Interviewer: The target is RNA 2',3'-cyclic phosphodiesterase from an Ignavibacteria bacterium.

Target sequence: MKLRLFFAINFDQEVKKKLFEISASLQKFNEPVKYESIDKLHITLLFLGSVEESLIPELNQHALEISKSFLETEITFERLGVFKNFKQPRVIWIGTQDNPELRNLSIELKNMVNQSGIITDEKEFKPHITLGRVKGNLSTKFVDFLKSYSFEPFTAKVKSFELMESKLESSGSKYFVKHSFPFKRLEQNL

Starting minibinder: MKFKEAVEKFKDKEARDFFREAKELYKKGKINADALFDLIAGYHEEHPKYSNKLYFDLVFAIDN

Computed backbone of the complex, before any changes:
């Protein structure tokens, strides 16, 4: 049985609520955009595509070993952006400050899954939270709003990464946590 | 443009088969238009080599 899998950073409800407030301000424009529900807000580390379920134990074993070599970290959300660009908008997202640890994690996960026989696309790691996906032409007013949008930067603690399943249901995709891989904690002198 | 015609513009057979299967689920009432859109958008994001034009050709053809 094949499952659609990806590795991701998920967030607690408090962080997701702050991200969703930004999305809600965009939704008021009633533009042709399909916005993600609050439960689906995440940062993708690596898409795996369709994977045989029988590979999951091996993926989990290697992902757990990788997680032990990374420390807990923080990310800072700081800007609103658009892929491909504001002239050809497809995805509206929230970006982060650079985090070399997450970039290195993405690379190690890619190498591991490739060694397990899973082919992944060549893609530069650009950490972001997808807020919505464009379905048609956006008004000039809305594009100008996106270009000028700003918010007070805020941080989120990153203590683990997850193997996620995307299940297609009759009315849309839903995400399920298959496994969680905690990062190494900093030892403290108590 | 018909959805079938938009699918034929994709060079890779794997992409064309993915979209054909997704459209069949839609035609059979197994999924709705929002779910078909999620499949199209997700596939395009996983395969960024495909242009925005190919993406929008499919999206505009969901009901065709």
């Amino acid at each position: 049985m094949k499952l659609r899998l990806f590795f991701a950073i998920n967030f607690d409800q408090e962080v997701k609520k702050k991200l969703f407030e930004i999305s809600a301000s965009l939704q008021k424009f009633n533009e042709p955009v399909k916005y993600e529900s609050i439960d689906k807000l995440h940062i993708t580390l690596l898409f795996l595509g369709s994977v045989e379920e029988s590979l999951i134990p091996e993926l989990n074993q290697h992902a757990l070993e990788i997680s032990k070599s990374f420390l807990e970290t923080e990310i800072t959300f700081e800007r609103l952006g658009v892929f491909k660009n504001f002239k050809q908008p497809r995805v509206i997202w929230i970006g982060t400050q650079d985090n070399p640890e997450l970039r290195n994690l993405s690379i190690e996960l890619k190498n591991m899954v490739n060694q397990s026989g899973i082919i992944t696309d060549e893609k530069e790691f650009k950490p972001h939270i997808t807020l919505g996906r464009v379905k048609g032409n956006l008004s000039t007013k809305f594009v100008d709003f996106l270009k000028s949008y700003s918010f007070e930067p805020f941080t989120a603690k990153v203590k683990s990464f997850e193997l996620m399943e995307s299940k297609l249901e009759s009315s849309g995709s839903k995400y399920f946590v298959k496994h969680s891989f905690p990062f190494k904690r900093l030892e403290q002198n108590l | 443009m018909k959805f079938k015609e938009a699918v034929e513009k994709f060079k890779d057979k794997e992409a064309r088969d993915f979209f054909r299967e997704a459209k069949e689920l839609y035609k059979k009432g197994k999924i709705n238009a929002d779910a078909l859109f999620d499949l199209i958008a997700g596939y395009h994001e996983e395969h960024p080599k495909y242009s925005n034009k190919l993406y929008f050709d499919l999206v505009f053809a969901i009901d065709n």

Designer: All structures and effects on binding described here come from computation, not from experiment.

Interviewer: What does the first step, D38K+E46D, do to the binder?

Designer: Predicted affinity falls sharply, and no reliable binding pose emerges. In the binder's third helix, D38 originally forms a salt bridge with target K34 and a hydrogen bond to the backbone of target S173, while E46 pairs with target R4. Reversing one charge and shortening the other side chain could disrupt both pairings, though their effects can't be separated.

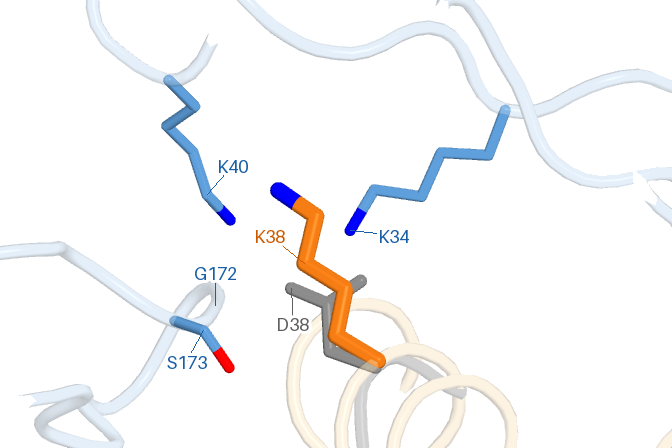
D38K, overlaid on the earlier pose near target K34 and S173, with the old side chain gray, the new one orange and target residues blue. In every panel, a dashed line is a polar contact in that particular model; a bond that most other predictions lack is treated as absent in the text.

Interviewer: What about K30Y+F56L?

Designer: It ranks far lower than the start, with no dependable pose. The binder's loop residue K30 only grazes target S170, whereas F56, in the fourth helix, rests against target V134. Losing that ring may matter, but so may the new tyrosine.

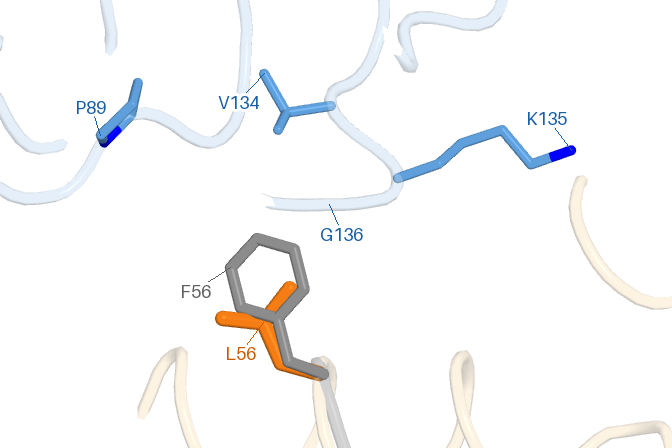
F56L, overlaid on the earlier pose near target V134 and K135.

Interviewer: And F56L paired differently, as P48F+F56L?

Designer: This is predicted to be deleterious. The binder's loop residue P48 just brushes target D121, and phenylalanine there packs against target K123. Meanwhile, L56 hardly reaches target V134. Leucine may be too small for that spot, although it is never tested alone.

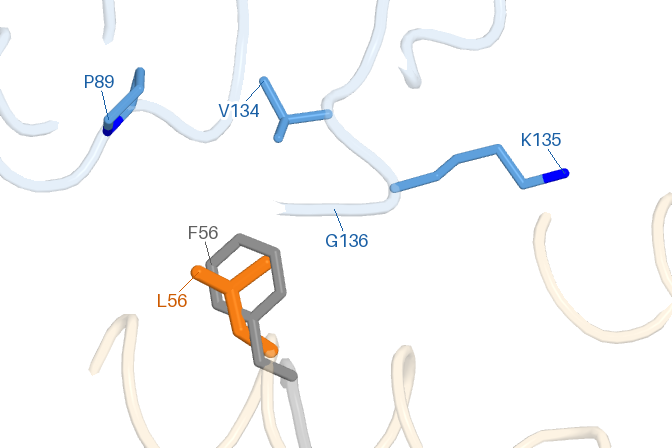
F56L beside target P89 and V134.

Interviewer: How does E45Y fare?

Designer: Predicted affinity falls steeply, and the model cannot place the binder with confidence. E45, in the binder's third helix, forms salt bridges with target R90 and R133. Tyrosine is bulkier and uncharged, so it probably suits these arginines poorly.

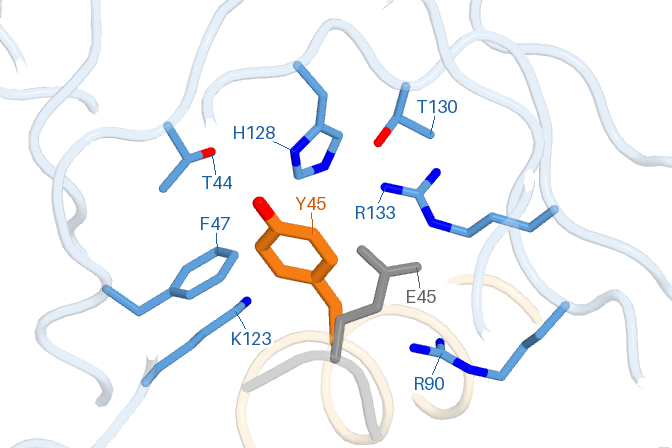
E45Y, overlaid on the earlier pose near target R90 and R133.

Interviewer: What happens with L39R+Y55F?

Designer: The pair is predicted to be strongly deleterious, leaving no trustworthy pose. Binder L39, in the third helix, packs against target L168, a greasy partner for a charged arginine. Binder Y55, in the fourth, hydrogen-bonds to the backbone of target V134, and phenylalanine lacks the hydroxyl for that. Either change could be responsible.

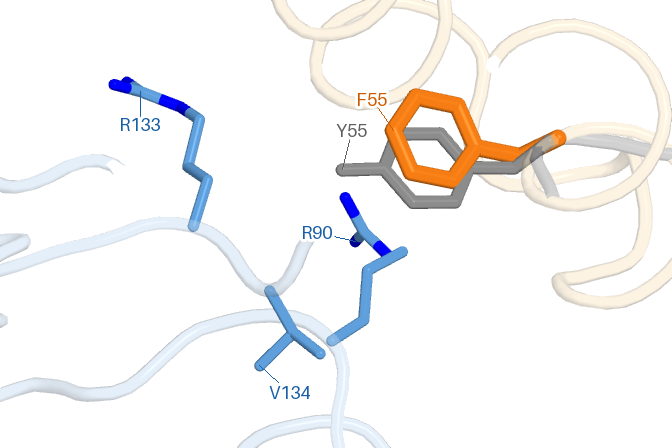
Y55F, overlaid on the earlier pose near target R90 and V134.

Interviewer: And L25D?

Designer: It ranks far lower, and the pose is uncertain. L25, in the binder's second helix, makes only glancing contact with target L168, so the contacts explain little. Putting a charge in place of leucine might disturb the binder's own packing.

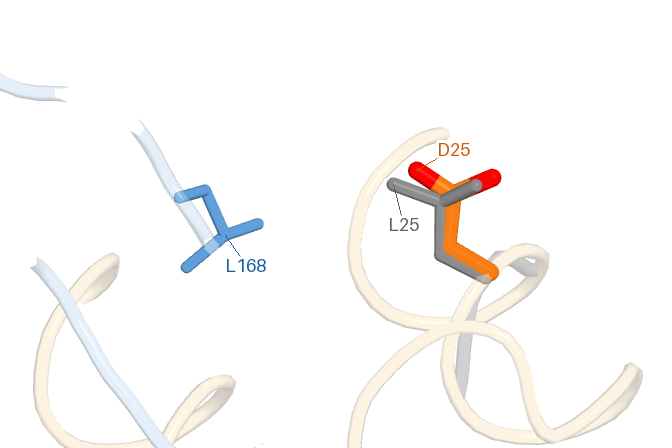
L25D, overlaid on the earlier pose near target L168.

Interviewer: What does N32H do?

Designer: Predicted affinity falls a long way, with no convincing pose. N32, in a binder loop, makes a backbone-to-backbone hydrogen bond with target S170 and lies against target S171. Histidine could make the same backbone bond, so its ring may fit poorly or alter the loop's shape.

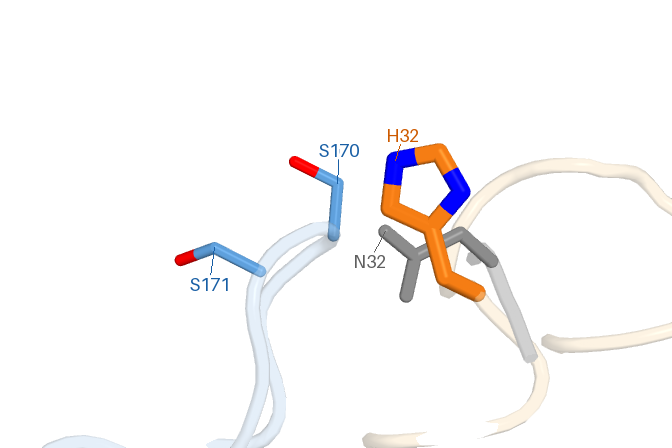
N32H beside target S170 and S171.

Interviewer: How about F56Y?

Designer: It is predicted to be neutral. The binder's ring trades packing against target V134 for a hydrogen bond to the backbone of target P89, and binder N52 gains one to target R90. These changes seem to balance out, and the start remains the best design so far.

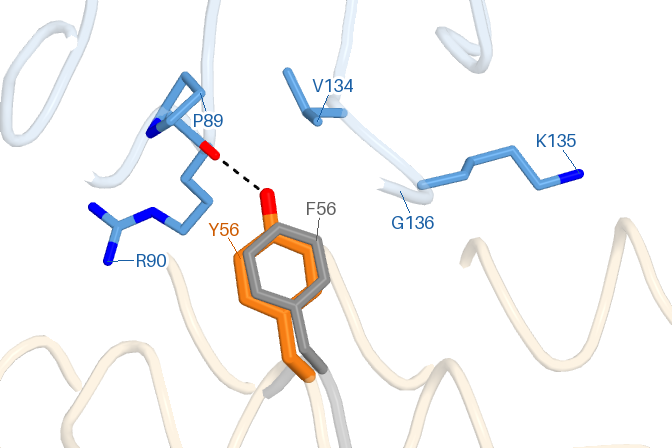
F56Y beside target P89, R90 and V134.

Interviewer: What comes of N32D?

Designer: The variant ranks lower. D32 keeps the contacts with target S170 and S171, but elsewhere binder H44 loses touch with target R90, and binder N52 loses its hydrogen bond to the backbone of target Q88. Aspartate nearly matches asparagine in shape, so its charge or hydrogen-bonding pattern may be the difficulty.

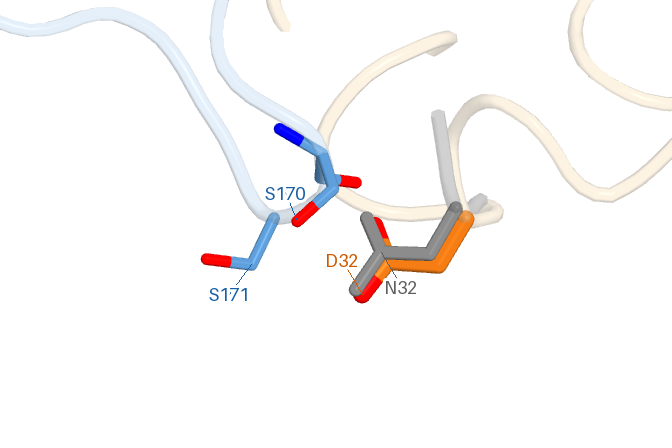
N32D beside target S170 and S171.

Interviewer: And E45L?

Designer: This is predicted to be highly deleterious, and no pose is credible. Like tyrosine, leucine cannot form salt bridges with target R90 and R133. Two quite different uncharged replacements give the same result, which suggests that the binder needs negative charge here.

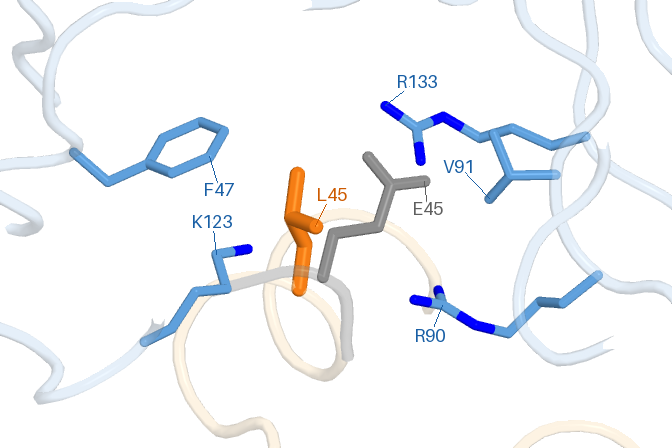
E45L beside target R90 and R133.

Interviewer: What is the effect of F37R?

Designer: Predicted affinity falls. F37, in the binder's third helix, packs against target K34, R133 and K135, whose long side chains can cradle a neutral ring. Arginine retains only the K135 packing and brings like charges together. Other contacts shift both ways, including a new salt bridge from binder D38 to target K40, but repulsion and lost packing probably dominate.

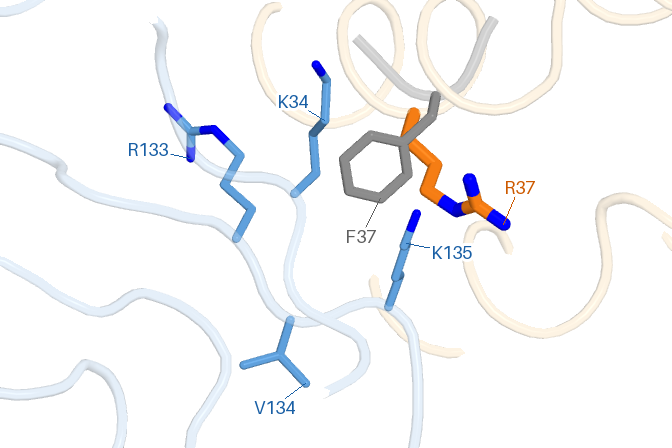
F37R among target K34, R133 and K135.

Interviewer: Where does A35G+F60Y land?

Designer: It ranks higher and becomes the best design so far. In the binder's third helix, A35 packs against target S171, whereas glycine lightly touches target L168 and S170 through G172. In the fourth, Y60 rests on target G136 just as phenylalanine does. Binder D34, F37 and D38 gain packing, while H44 loses its contacts with target R90. Removing a methyl group may let the helix settle closer, but neither mutation can be credited alone.

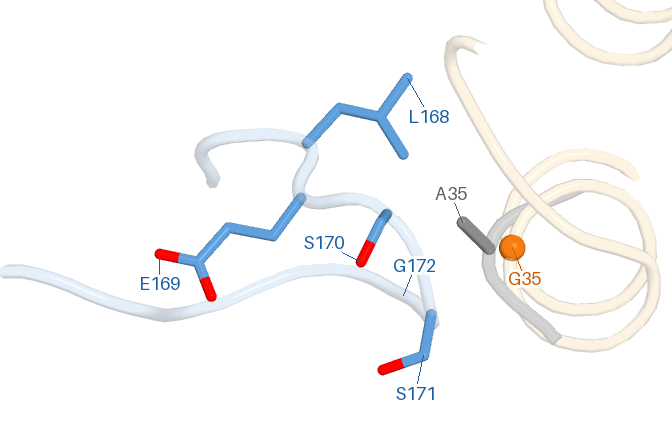
A35G beside target L168, S170, S171 and G172.

Interviewer: What does L39A do on that background?

Designer: Predicted affinity rises, so it is carried forward. Alanine still packs against target L168. Binder D38 gains a salt bridge with target R133 and a hydrogen bond to target S173, and binder F18 now meets target R4, although D34 and N52 each lose a contact. The smaller side chain may allow a snugger fit.

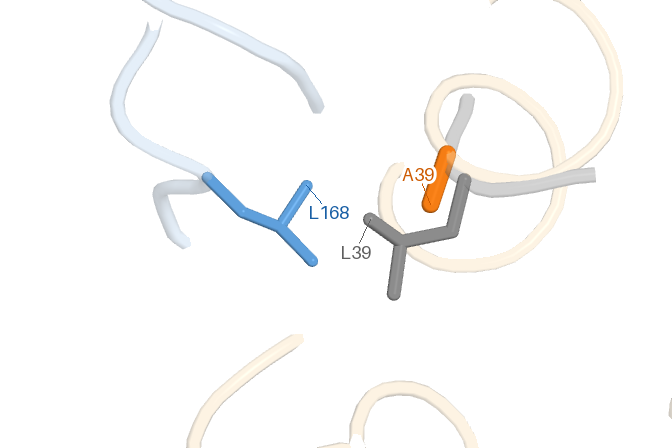
L39A beside target L168.

Interviewer: And F10Y+F18Y?

Designer: The pair is predicted to be beneficial and joins the best design so far. Binder position 10, in a loop, has no lasting target contact with either residue. Position 18, in the second helix, packs against target R4 before and after. The contacts don't explain the gain or show which hydroxyl matters.

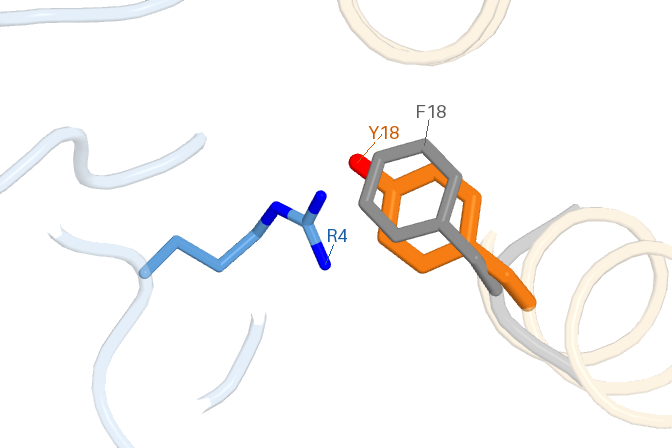
F18Y beside target R4.

Interviewer: How does F56H compare?

Designer: It ranks lower. In the best design so far, F56 packs against target Q88 and V134, but histidine holds no steady contact. Despite some gains elsewhere, binder N52, V59 and Y60 lose contacts with target Q88, K135 and G136, respectively. A smaller, more polar ring seems to loosen the fourth helix's grip.

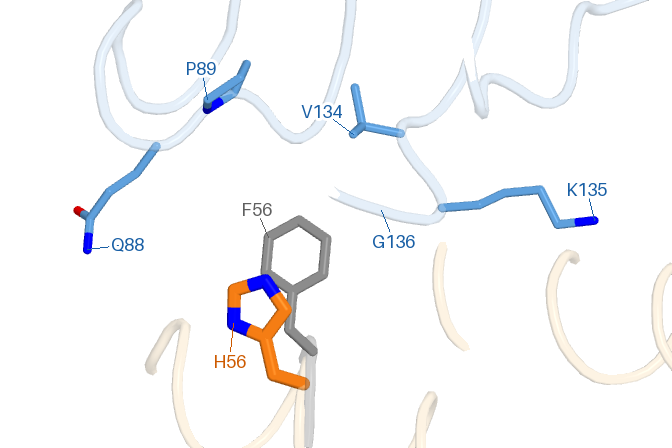
F56H beside target Q88 and V134.

Interviewer: What about E46L?

Designer: Predicted affinity falls. Leucine preserves the packing against target F47 but gives up the salt bridge with target R4, and binder H47 loses contact with target D121. Hydrophobic contact apparently cannot stand in for the charge pair.

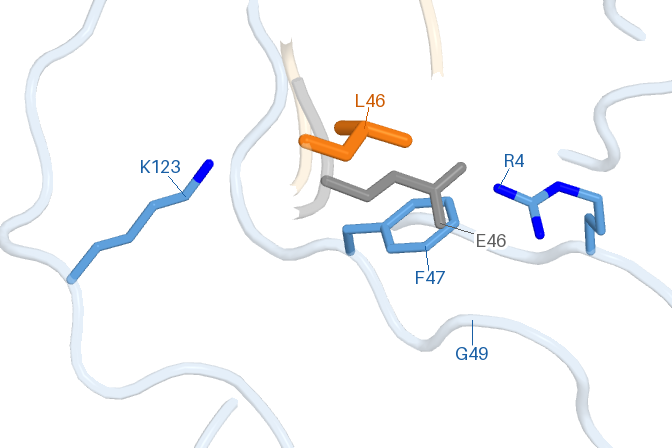
E46L beside target R4 and F47.

Interviewer: And Y55F+F56Y?

Designer: Together they are predicted to be deleterious. F55 stays against target R90 but loses the hydrogen bond to the backbone of target V134. Y56 leaves target Q88 and V134, only skimming P89 and R90. Binder P48 and Y50 lose backbone hydrogen bonds, though new packing appears around target L168 and E169. F56Y alone is neutral on the starting design, which casts suspicion on Y55F, but the backgrounds differ.

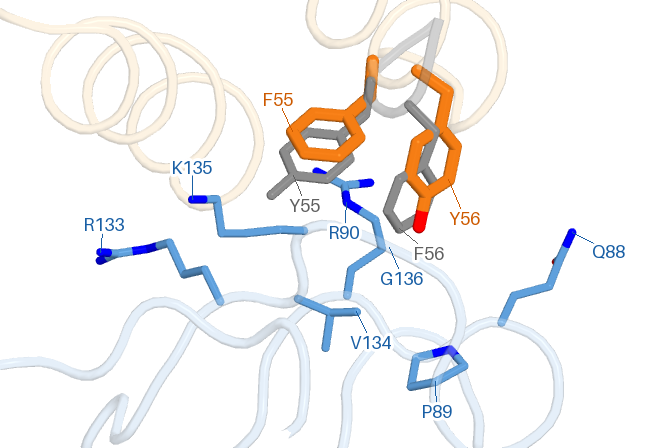
Y55F+F56Y beside target P89, R90 and V134.

Interviewer: Which design comes out on top?

Designer: The one carrying F10Y+F18Y+A35G+L39A+F60Y. It ranks far higher than the start, and its interface is predicted with confidence.

Final sequence: MKFKEAVEKYKDKEARDYFREAKELYKKGKINADGLFDAIAGYHEEHPKYSNKLYFDLVYAIDN

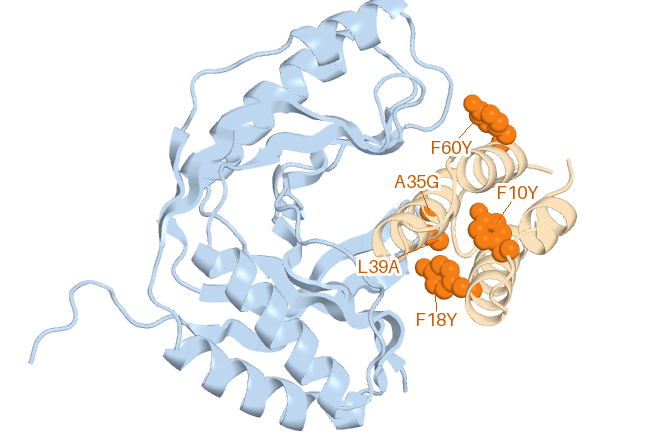
The final complex, with the target pale blue, the binder pale orange and side chains that differ from the start shown as orange spheres.

Interviewer: So what does this target want from a binder?

Designer: The predictions favor acidic side chains facing its basic ones: binder E45 at target R133, E46 at R4 and, on less direct evidence, D38 at K34. They also favor large aromatics, with binder F37 among target K34, R133 and K135, and F56 against target Q88 and V134. Binder Y55 probably needs its hydroxyl for the target's backbone.

Along target L168 to G172, the preference is for asparagine at binder position 32, alanine at 39 and possibly glycine at 35. Tyrosines at 10, 18 and 60 belong to the top design, but their individual worth is unknown.

The predictions argue against adding positive charge near the target's lysines, removing the charge at binder position 45 or 46, shrinking the ring at 56, or putting aspartate in place of L25.